# Side-chain replacements in a minibinder against nucleoid-associated protein F4Y06_06600

The binder covers a largely nonpolar surface of F4Y06_06600, a nucleoid-associated protein from Alphaproteobacteria. This surface combines the target's N-terminal helical region, a later helix and a proline-containing stretch near the C-terminus. The 76-residue minibinder meets it mainly through two helices. All structures and binding effects described here are computed, not measured.

Target sequence: MNFADLLESMGSLKEGLADLQGKLRGLEFTGEGGAGLVRVTVNGVGDCVRVEIDPSLTSDLPMLQDLVVAAQNQARARMEQKVQEEVKSTMGSILPIPPWLLSRL

Starting binder sequence: SLRGLSRRELERRLRIFARILNEIFLEIFAENGDPSEEEYKELMREFLRIFAGFLKGYVDGDVEEIIDRIVDEVVN

Computed backbone of the complex, before any changes:
């Protein structure tokens, strides 16, 4: 791989990450609070797309608030894991990154 | 990219990426002849802009300043 190949790889990386962003927007990730009493769904770019709350929580605002936080955190963690996997896959397919260095991303 | 990524966290991730790029580019250029330092730094900046754009959603003057500082730090 020479300098000209690296310039070509730059274009491929830009295109690959743009394609990934589009793919991630179409993926959904759900987190739960209280064994499913609250469910929050986000897409791969972090938009909240749906919230589902068990009616039993309408009389307990502090618990509802805590469970929403828990559900959101779980949804975001699942999203972040998938995004990280996809970024590593995209970069590793375009750049000659040794596996032990790729894990540092 | 819109998860509330702080300036500090963006900079940390960009620095990791830059160090990885520097390691693989030095290996490549050892076998194939070196670009000028100016060409090398600009190559690094362009890769960092691409990654920053993905992580942050945009590349403004503040992000450019972070990139410039990281490239000077890593390449020198």
């Amino acid at each position: 791989m020479n300098f000209a190949d690296l310039l070509e790889s730059m274009g491929s990386l830009k295109e690959g990450l743009a394609d990934l962003q589009g793919k991630l927007r179409g993926l959904e990730f759900t987190g739960e609070g209280g064994a499913g009493l609250v469910r929050v769904t986000v897409n791969g770019v972090g938009d909240c797309v749906r919230v589902e709350i068990d009616p039993s929580l309408t009389s307990d605002l502090p618990m509802l608030q805590d469970l929403v936080v828990a559900a959101q955190n779980q949804a975001r963690a699942r999203m972040e894991q998938k995004v990280q996997e996809e970024v590593k896959s995209t970069m590793g397919s375009i750049l000659p990154i040794p596996p032990w260095l790729l894990s540092r991303l | 990219s819109l998860r509330g990524l702080s300036r500090r966290e963006l900079e940390r991730r960009l620095r990791i990426f830059a160090r990885i790029l520097n390691e693989i580019f030095l290996e490549i250029f050892a076998e194939n002849g070196d670009p000028s330092e100016e060409e090398y730094k600009e190559l690094m900046r362009e890769f960092l802009r691409i990654f920053a754009g993905f992580l942050k959603g945009y590349v403004d003057g503040d992000v450019e300043e972070i990139i410039d500082r990281i490239v000077d730090e890593v390449v020198n």

Each variant makes two binder replacements in the running best, which is initially the starting design.

## E23G and F25N

In helix 1, binder Glu23 lies against target Leu101 and forms a salt bridge with Arg104, while binder Phe25 contacts target Leu6. Introduced together, E23G and F25N produce a large predicted loss in binding. Gly23 makes no lasting contact, and Asn25 only grazes Leu6. Lost packing is a likely cause, and glycine may also weaken the helix.

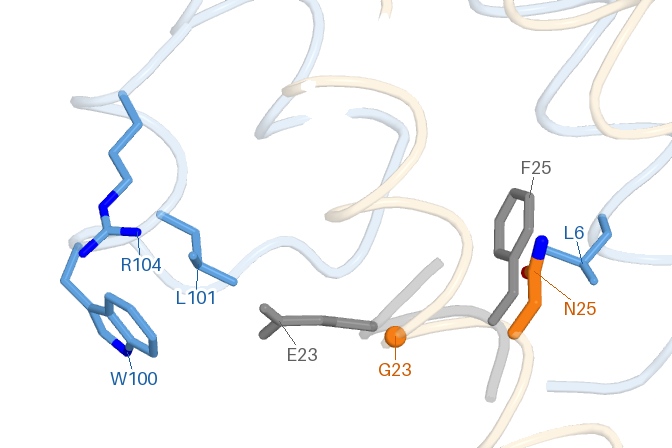
E23G and F25N with target Leu6, Trp100, Leu101 and Arg104; old side chains are gray, new ones orange and target residues blue. In every panel, a dashed line is a polar contact in that particular model; the text goes by what most predictions agree on, which may be fewer bonds.

## N32D and L43V

Binder Asn32 in helix 1 hydrogen-bonds to the backbone of target Met1, and Leu43 in helix 2 contacts target Leu6 and Met10. The predicted interface with N32D and L43V is better than that of the running best. Asp32 rests against target Asn2 and Val43 against Phe3 and Leu6, while binder Glu23 loses its salt bridge. The pair may fit the target's N-terminus better, and both replacements are carried forward.

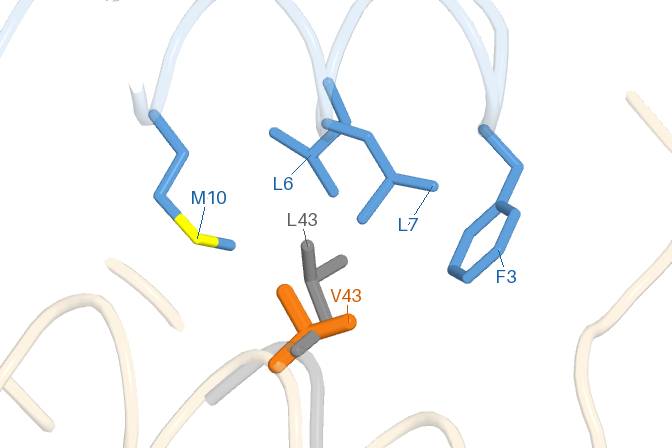
L43V with target Phe3, Leu6, Leu7 and Met10.

## I24Y and I50F

Binder Ile24 in helix 1 covers target Pro96 and Ile97, and Ile50 in helix 2 meets target Met10, Leu13 and Lys14. The I24Y/I50F variant shows much poorer predicted binding. Tyr24 adds target Leu95, but Phe50 trades Met10 and Leu13 for Leu17, and the binder shifts. New salt bridges elsewhere do not compensate. The added bulk may disturb the fit of the helices.

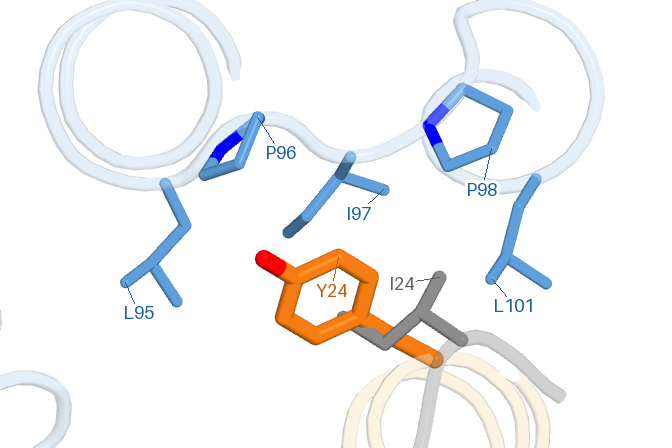
I24Y with target Leu95, Pro96, Ile97, Pro98 and Leu101.

## I16F and F29H

Consider I16F and F29H, both in helix 1, where Ile16 contacts target Arg104 and Leu105, and Phe29 contacts target Phe3 and Leu6. The pair greatly worsens predicted binding. Phe16 keeps only Leu105, and His29 merely brushes target Met1 and Asn2. Polar histidine is plausibly a poor partner for the nonpolar patch, although I16F may contribute.

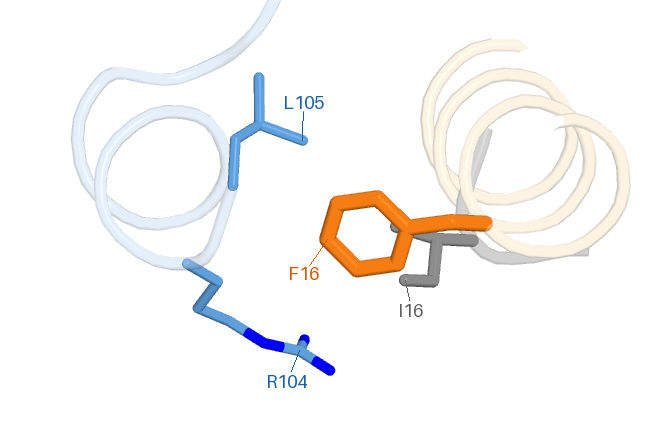
I16F with target Arg104 and Leu105.

## E23L and I50L

Binder Glu23 now contacts just target Leu101, while Ile50 spans target Met10, Leu13 and Lys14. In the running best, E23L and I50L produce a large predicted loss in binding. Leu23 hardly reaches Leu101, and Leu50 retains only Lys14. Leucine and isoleucine are the same size but branch differently, so shape may matter at position 50.

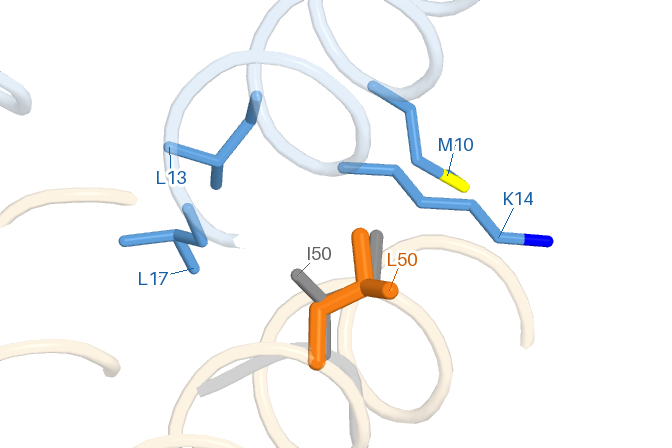
I50L with target Met10, Leu13, Lys14 and Leu17.

## S1N and F47I

Binder Ser1, in the N-terminal loop, grazes target Gln21 and Val45. Phe47 in helix 2 sits among target Leu6, Met10, Leu13 and Leu95. With S1N and F47I, the predicted interface is far worse than that of the running best. The variant cannot be placed reliably, so its contacts are unknown. Losing a ring that links two target segments seems the likelier cause.

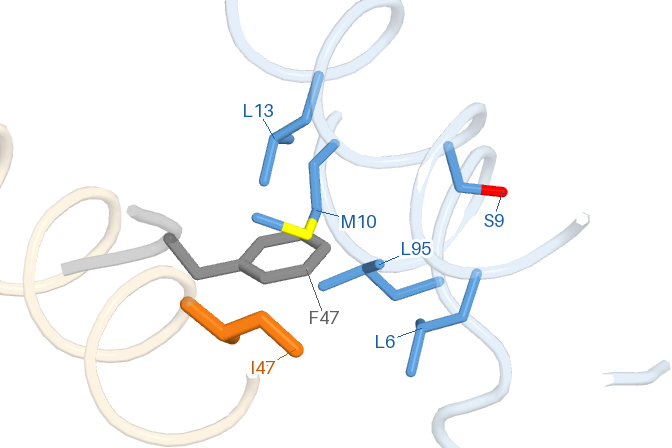
F47I with target Leu6, Ser9, Met10, Leu13 and Leu95.

## I24F and F29I

Binder Ile24 contacts target Pro96 and Ile97, and Phe29 contacts target Phe3 and Leu6. The I24F/F29I variant shows essentially unchanged predicted binding and is not kept. Phe24 holds both contacts, Ile29 keeps Phe3, and binder Glu23 regains its salt bridge. Both positions appear to accept another nonpolar side chain, though opposing effects could cancel.

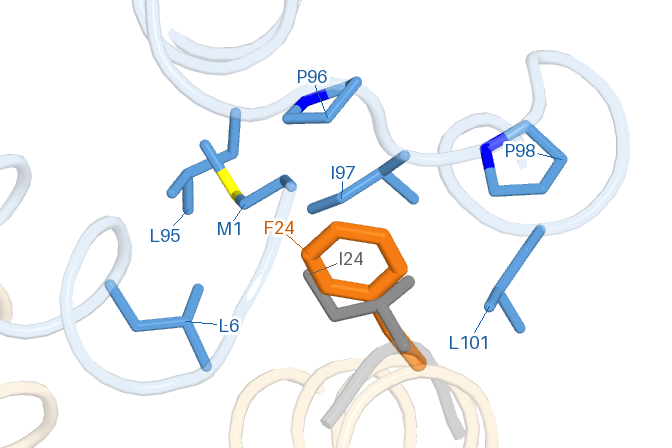
I24F with target Met1, Leu6, Leu95, Pro96, Ile97, Pro98 and Leu101.

## R13K and D34I

Consider R13K in helix 1 and D34I in the loop after it, where neither original residue steadily touches the target. The pair improves predicted binding and is carried forward. Neither new residue makes steady contact, and binder Val43 loses target Leu6. The contacts do not explain the gain.

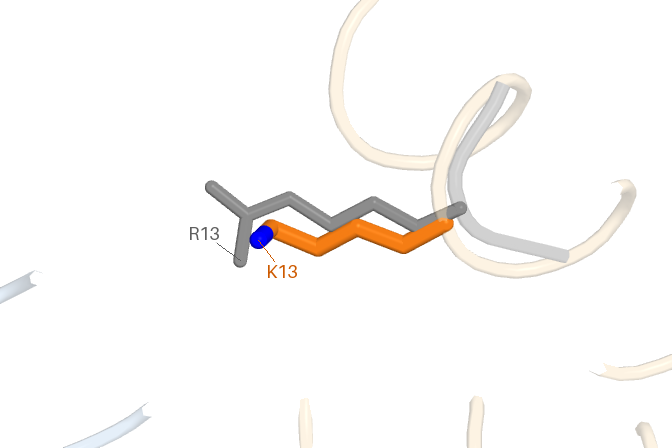
R13K, with no target residue near enough to be drawn.

## F17Y and F51L

Binder Phe17 in helix 1 contacts target Met91, Leu95 and Leu105, and Phe51 in helix 2 contacts target Val87 and Met91. Introducing F17Y and F51L produces a large predicted loss in binding. Tyr17 exchanges Leu95 for Val87, while Leu51 only skims target Leu17 and Met91. A hydroxyl may be unwelcome in this nonpolar cluster, and leucine may be too small to fill its place.

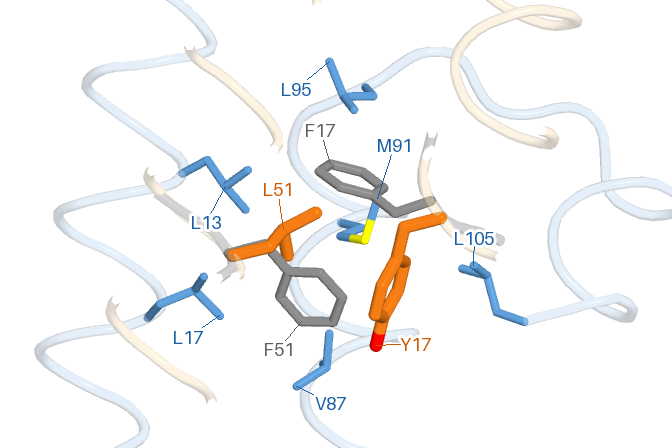
F17Y and F51L with target Leu13, Leu17, Val87, Met91, Leu95 and Leu105.

## I24F and F51L

Binder Ile24 lies on target Pro96 and Ile97, and Phe51 on target Val87 and Met91. The predicted interface with I24F and F51L is far worse than that of the running best. Phe24 adds target Pro98, but Leu51 again makes only marginal contact. Because I24F was tolerated in an earlier pairing, suspicion falls on F51L, although it is never tested alone.

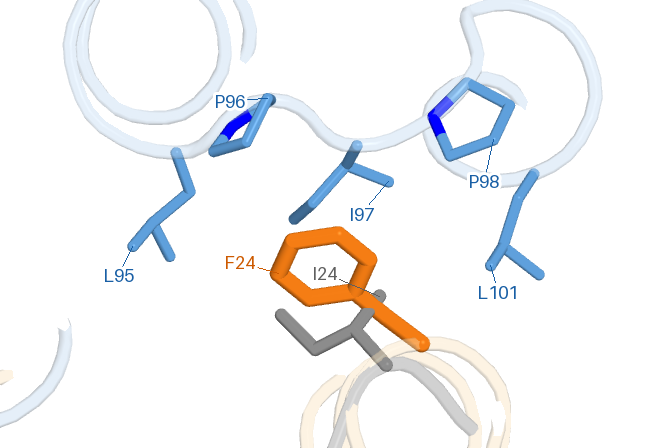
I24F with target Leu95, Pro96, Ile97, Pro98 and Leu101.

## E46W and F47W

In helix 2, binder Glu46 touches target Met10, and Phe47 contacts target Leu6, Met10, Leu13 and Leu95. The E46W/F47W variant shows much poorer predicted binding. No dependable binding arrangement emerges. Two adjacent indole rings may be too bulky to fit against the target's N-terminal helical region.

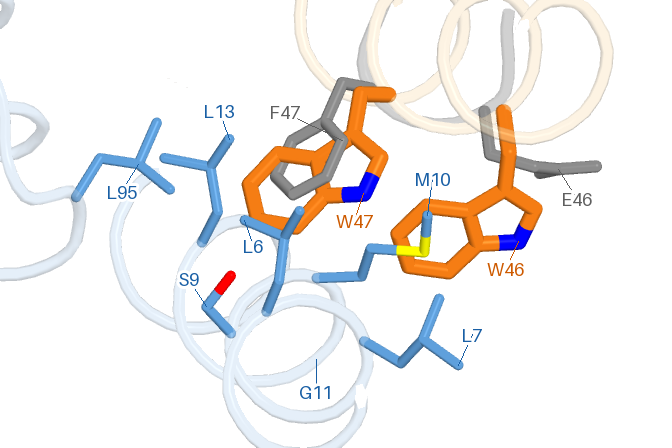
E46W and F47W laid onto the earlier design's pose, with target Leu6, Leu7, Ser9, Met10, Gly11, Leu13 and Leu95.

## F47H and F54K

Consider F47H and F54K in helix 2. Phe47 occupies the site around target Met10 and Leu13, while Phe54 contacts target Leu17, Leu20, Gln21, Leu24 and Val87. The pair sharply worsens predicted binding, and the binder's position becomes uncertain. Burying a polar ring and a charged amine in mostly nonpolar sites would probably be costly.

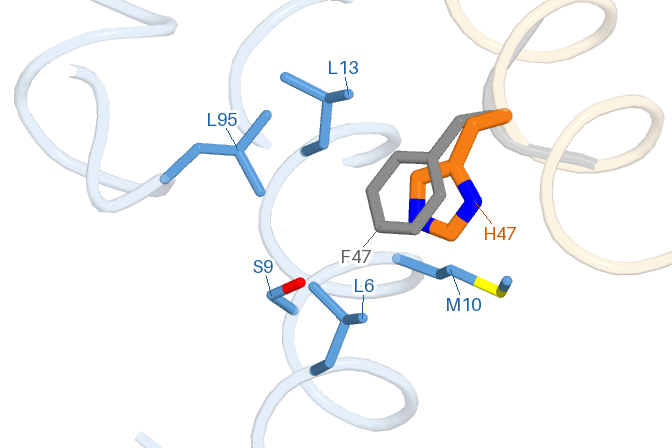
F47H laid onto the earlier design's pose, with target Leu6, Ser9, Met10, Leu13 and Leu95.

## N22D and F47Y

Binder Asn22 in helix 1 has no steady target contact, whereas Phe47 meets target Leu6, Met10, Leu13 and Leu95. Together, N22D and F47Y produce no net change in predicted binding and are not kept. Asp22 stays off the interface. Tyr47 packs against Met10, Leu13 and Leu95 and hydrogen-bonds to the backbone of Leu6 and Met10. Tyrosine probably fits because it retains the six-membered ring and finds partners for its hydroxyl.

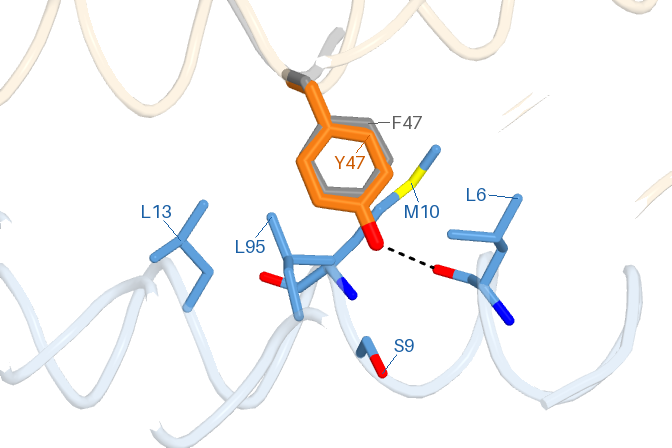
F47Y with target Leu6, Ser9, Met10, Leu13 and Leu95.

## L5I and D32N

Binder Leu5, in the N-terminal loop, grazes target Arg76, and Asp32 rests against target Asn2. With L5I and D32N, the predicted interface is worse than that of the running best. Neither new residue holds a steady contact. The result is consistent with the earlier gain involving Asp32, but neither variant isolates that position.

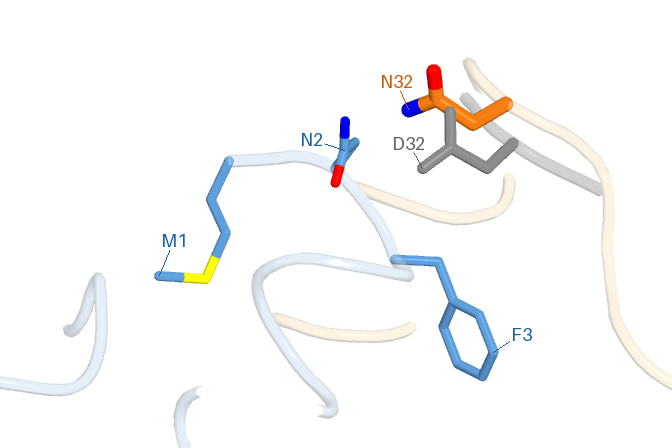
D32N with target Met1, Asn2 and Phe3.

## I16M and E23D

Binder Ile16 contacts target Arg104 and Leu105, and Glu23 contacts target Leu101. The I16M/E23D variant shows much poorer predicted binding. Met16 makes no lasting contact, Asp23 scarcely reaches Leu101 and Arg104, and binder Arg3 loses hydrogen bonds to target Val45 and Arg76. Flexible methionine and shorter aspartate may both hold the target's C-terminal helix less well.

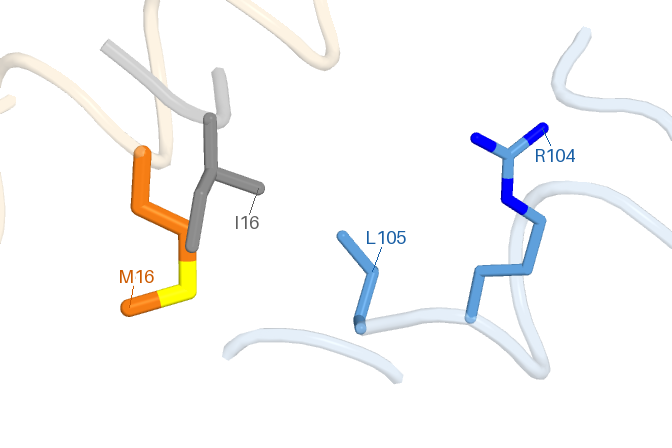
I16M with target Arg104 and Leu105.

## I16V and I28V

Consider I16V and I28V in helix 1, where Ile16 meets target Arg104 and Leu105, and Ile28 meets target Met1 and Asn2. The pair leaves predicted binding about the same and is not kept. Val16 preserves both contacts, and Val28 keeps Asn2. Valine shares isoleucine's β-branching, which may explain why it succeeds in holding contacts that phenylalanine and methionine lose at position 16.

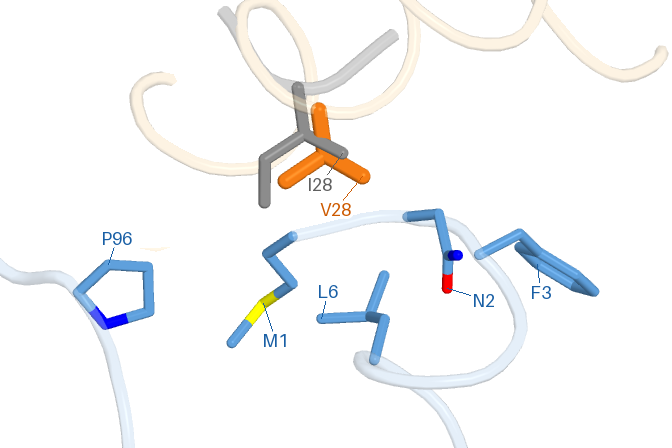
I28V with target Met1, Asn2, Phe3, Leu6 and Pro96.

## S1K and L2Y

In the binder's N-terminal loop, Ser1 brushes target Gln21 and Val45, and Leu2 contacts target Val83. Introducing S1K and L2Y produces a predicted loss in binding. Neither new residue touches the target steadily. Binder Arg3 also loses its backbone hydrogen bond with target Val45, its contact with Gly46 and its salt bridge with Asp47, suggesting that the larger side chains dislodge the loop.

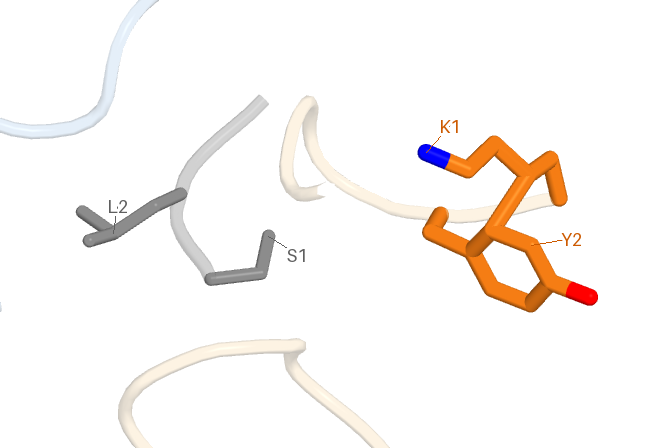
S1K and L2Y, with the old binder laid onto the new pose and no target residue near enough to be drawn.

## L2S and F17W

Binder Leu2 contacts target Val83, and Phe17 contacts target Met91, Leu95 and Leu105. The predicted interface with L2S and F17W is far worse than that of the running best. Ser2 only grazes target Val45, and binder Arg3 again loses its salt bridge. Trp17, like Tyr17, swaps Leu95 for Val87. A loosened loop and an oversized ring could each contribute.

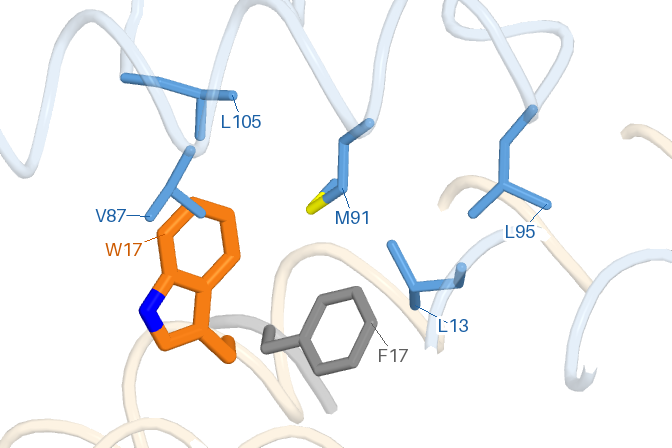
F17W with target Leu13, Val87, Met91, Leu95 and Leu105.

## F17L and E46K

Binder Phe17 sits against target Met91, Leu95 and Leu105, and Glu46 against target Met10. The F17L/E46K variant shows much poorer predicted binding. Lys46 keeps Met10, but Leu17 hardly touches Met91 and Leu105. Alongside the larger rings tried at position 17, this suggests a site matched to phenylalanine, although the charge reversal may also matter.

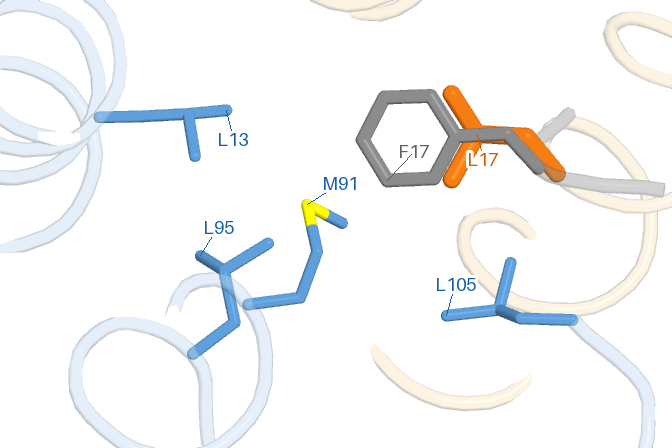
F17L with target Leu13, Met91, Leu95 and Leu105.

## The overall best design

The best design carries R13K, N32D, D34I and L43V. It is predicted to bind far better than the starting design, and its modelled interface is confident.

Final binder sequence: SLRGLSRRELERKLRIFARILNEIFLEIFAEDGIPSEEEYKEVMREFLRIFAGFLKGYVDGDVEEIIDRIVDEVVN

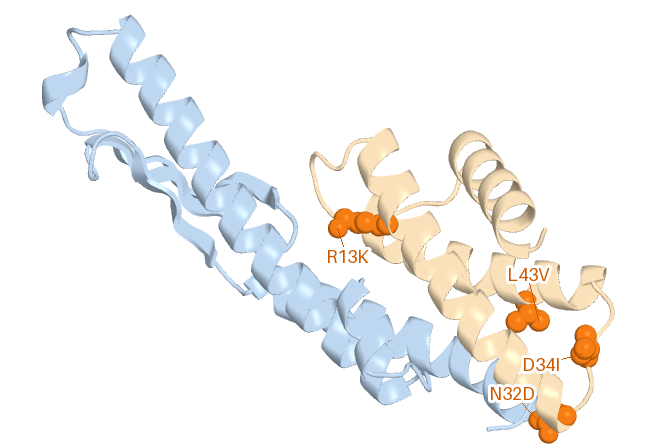
The final complex, with the target pale blue, the binder pale orange and side chains that differ from the start as orange spheres.

## What the target wants from a binder

The predictions favor a closely fitted nonpolar face, although paired replacements make each positional preference an inference. Its aromatic core is binder Phe17 and Phe51 around target Met91, Phe47 between target Met10 and Leu95, and Phe54 by target Leu17 and Leu20. Position 47 also tolerates tyrosine.

Around this core, the predictions favor isoleucine at binder position 50, isoleucine or valine at 16 and 28, and nonpolar residues at 24, 25 and 29. Ile20, never varied, covers target Ile97, Leu101 and Leu105. At the edges, the best design uses Glu23 against target Leu101, Asp32 and Val43 near the target's N-terminus, and Leu2 beside Arg3, which pairs with target Asp47.

The predictions disfavor shrinking the core phenylalanines, swapping them for tryptophan, histidine or lysine, placing tyrosine at 17 and disturbing the binder's N-terminal loop. Even isoleucine to leucine at position 50 accompanies a large predicted loss, so side-chain shape appears to matter along with hydrophobicity.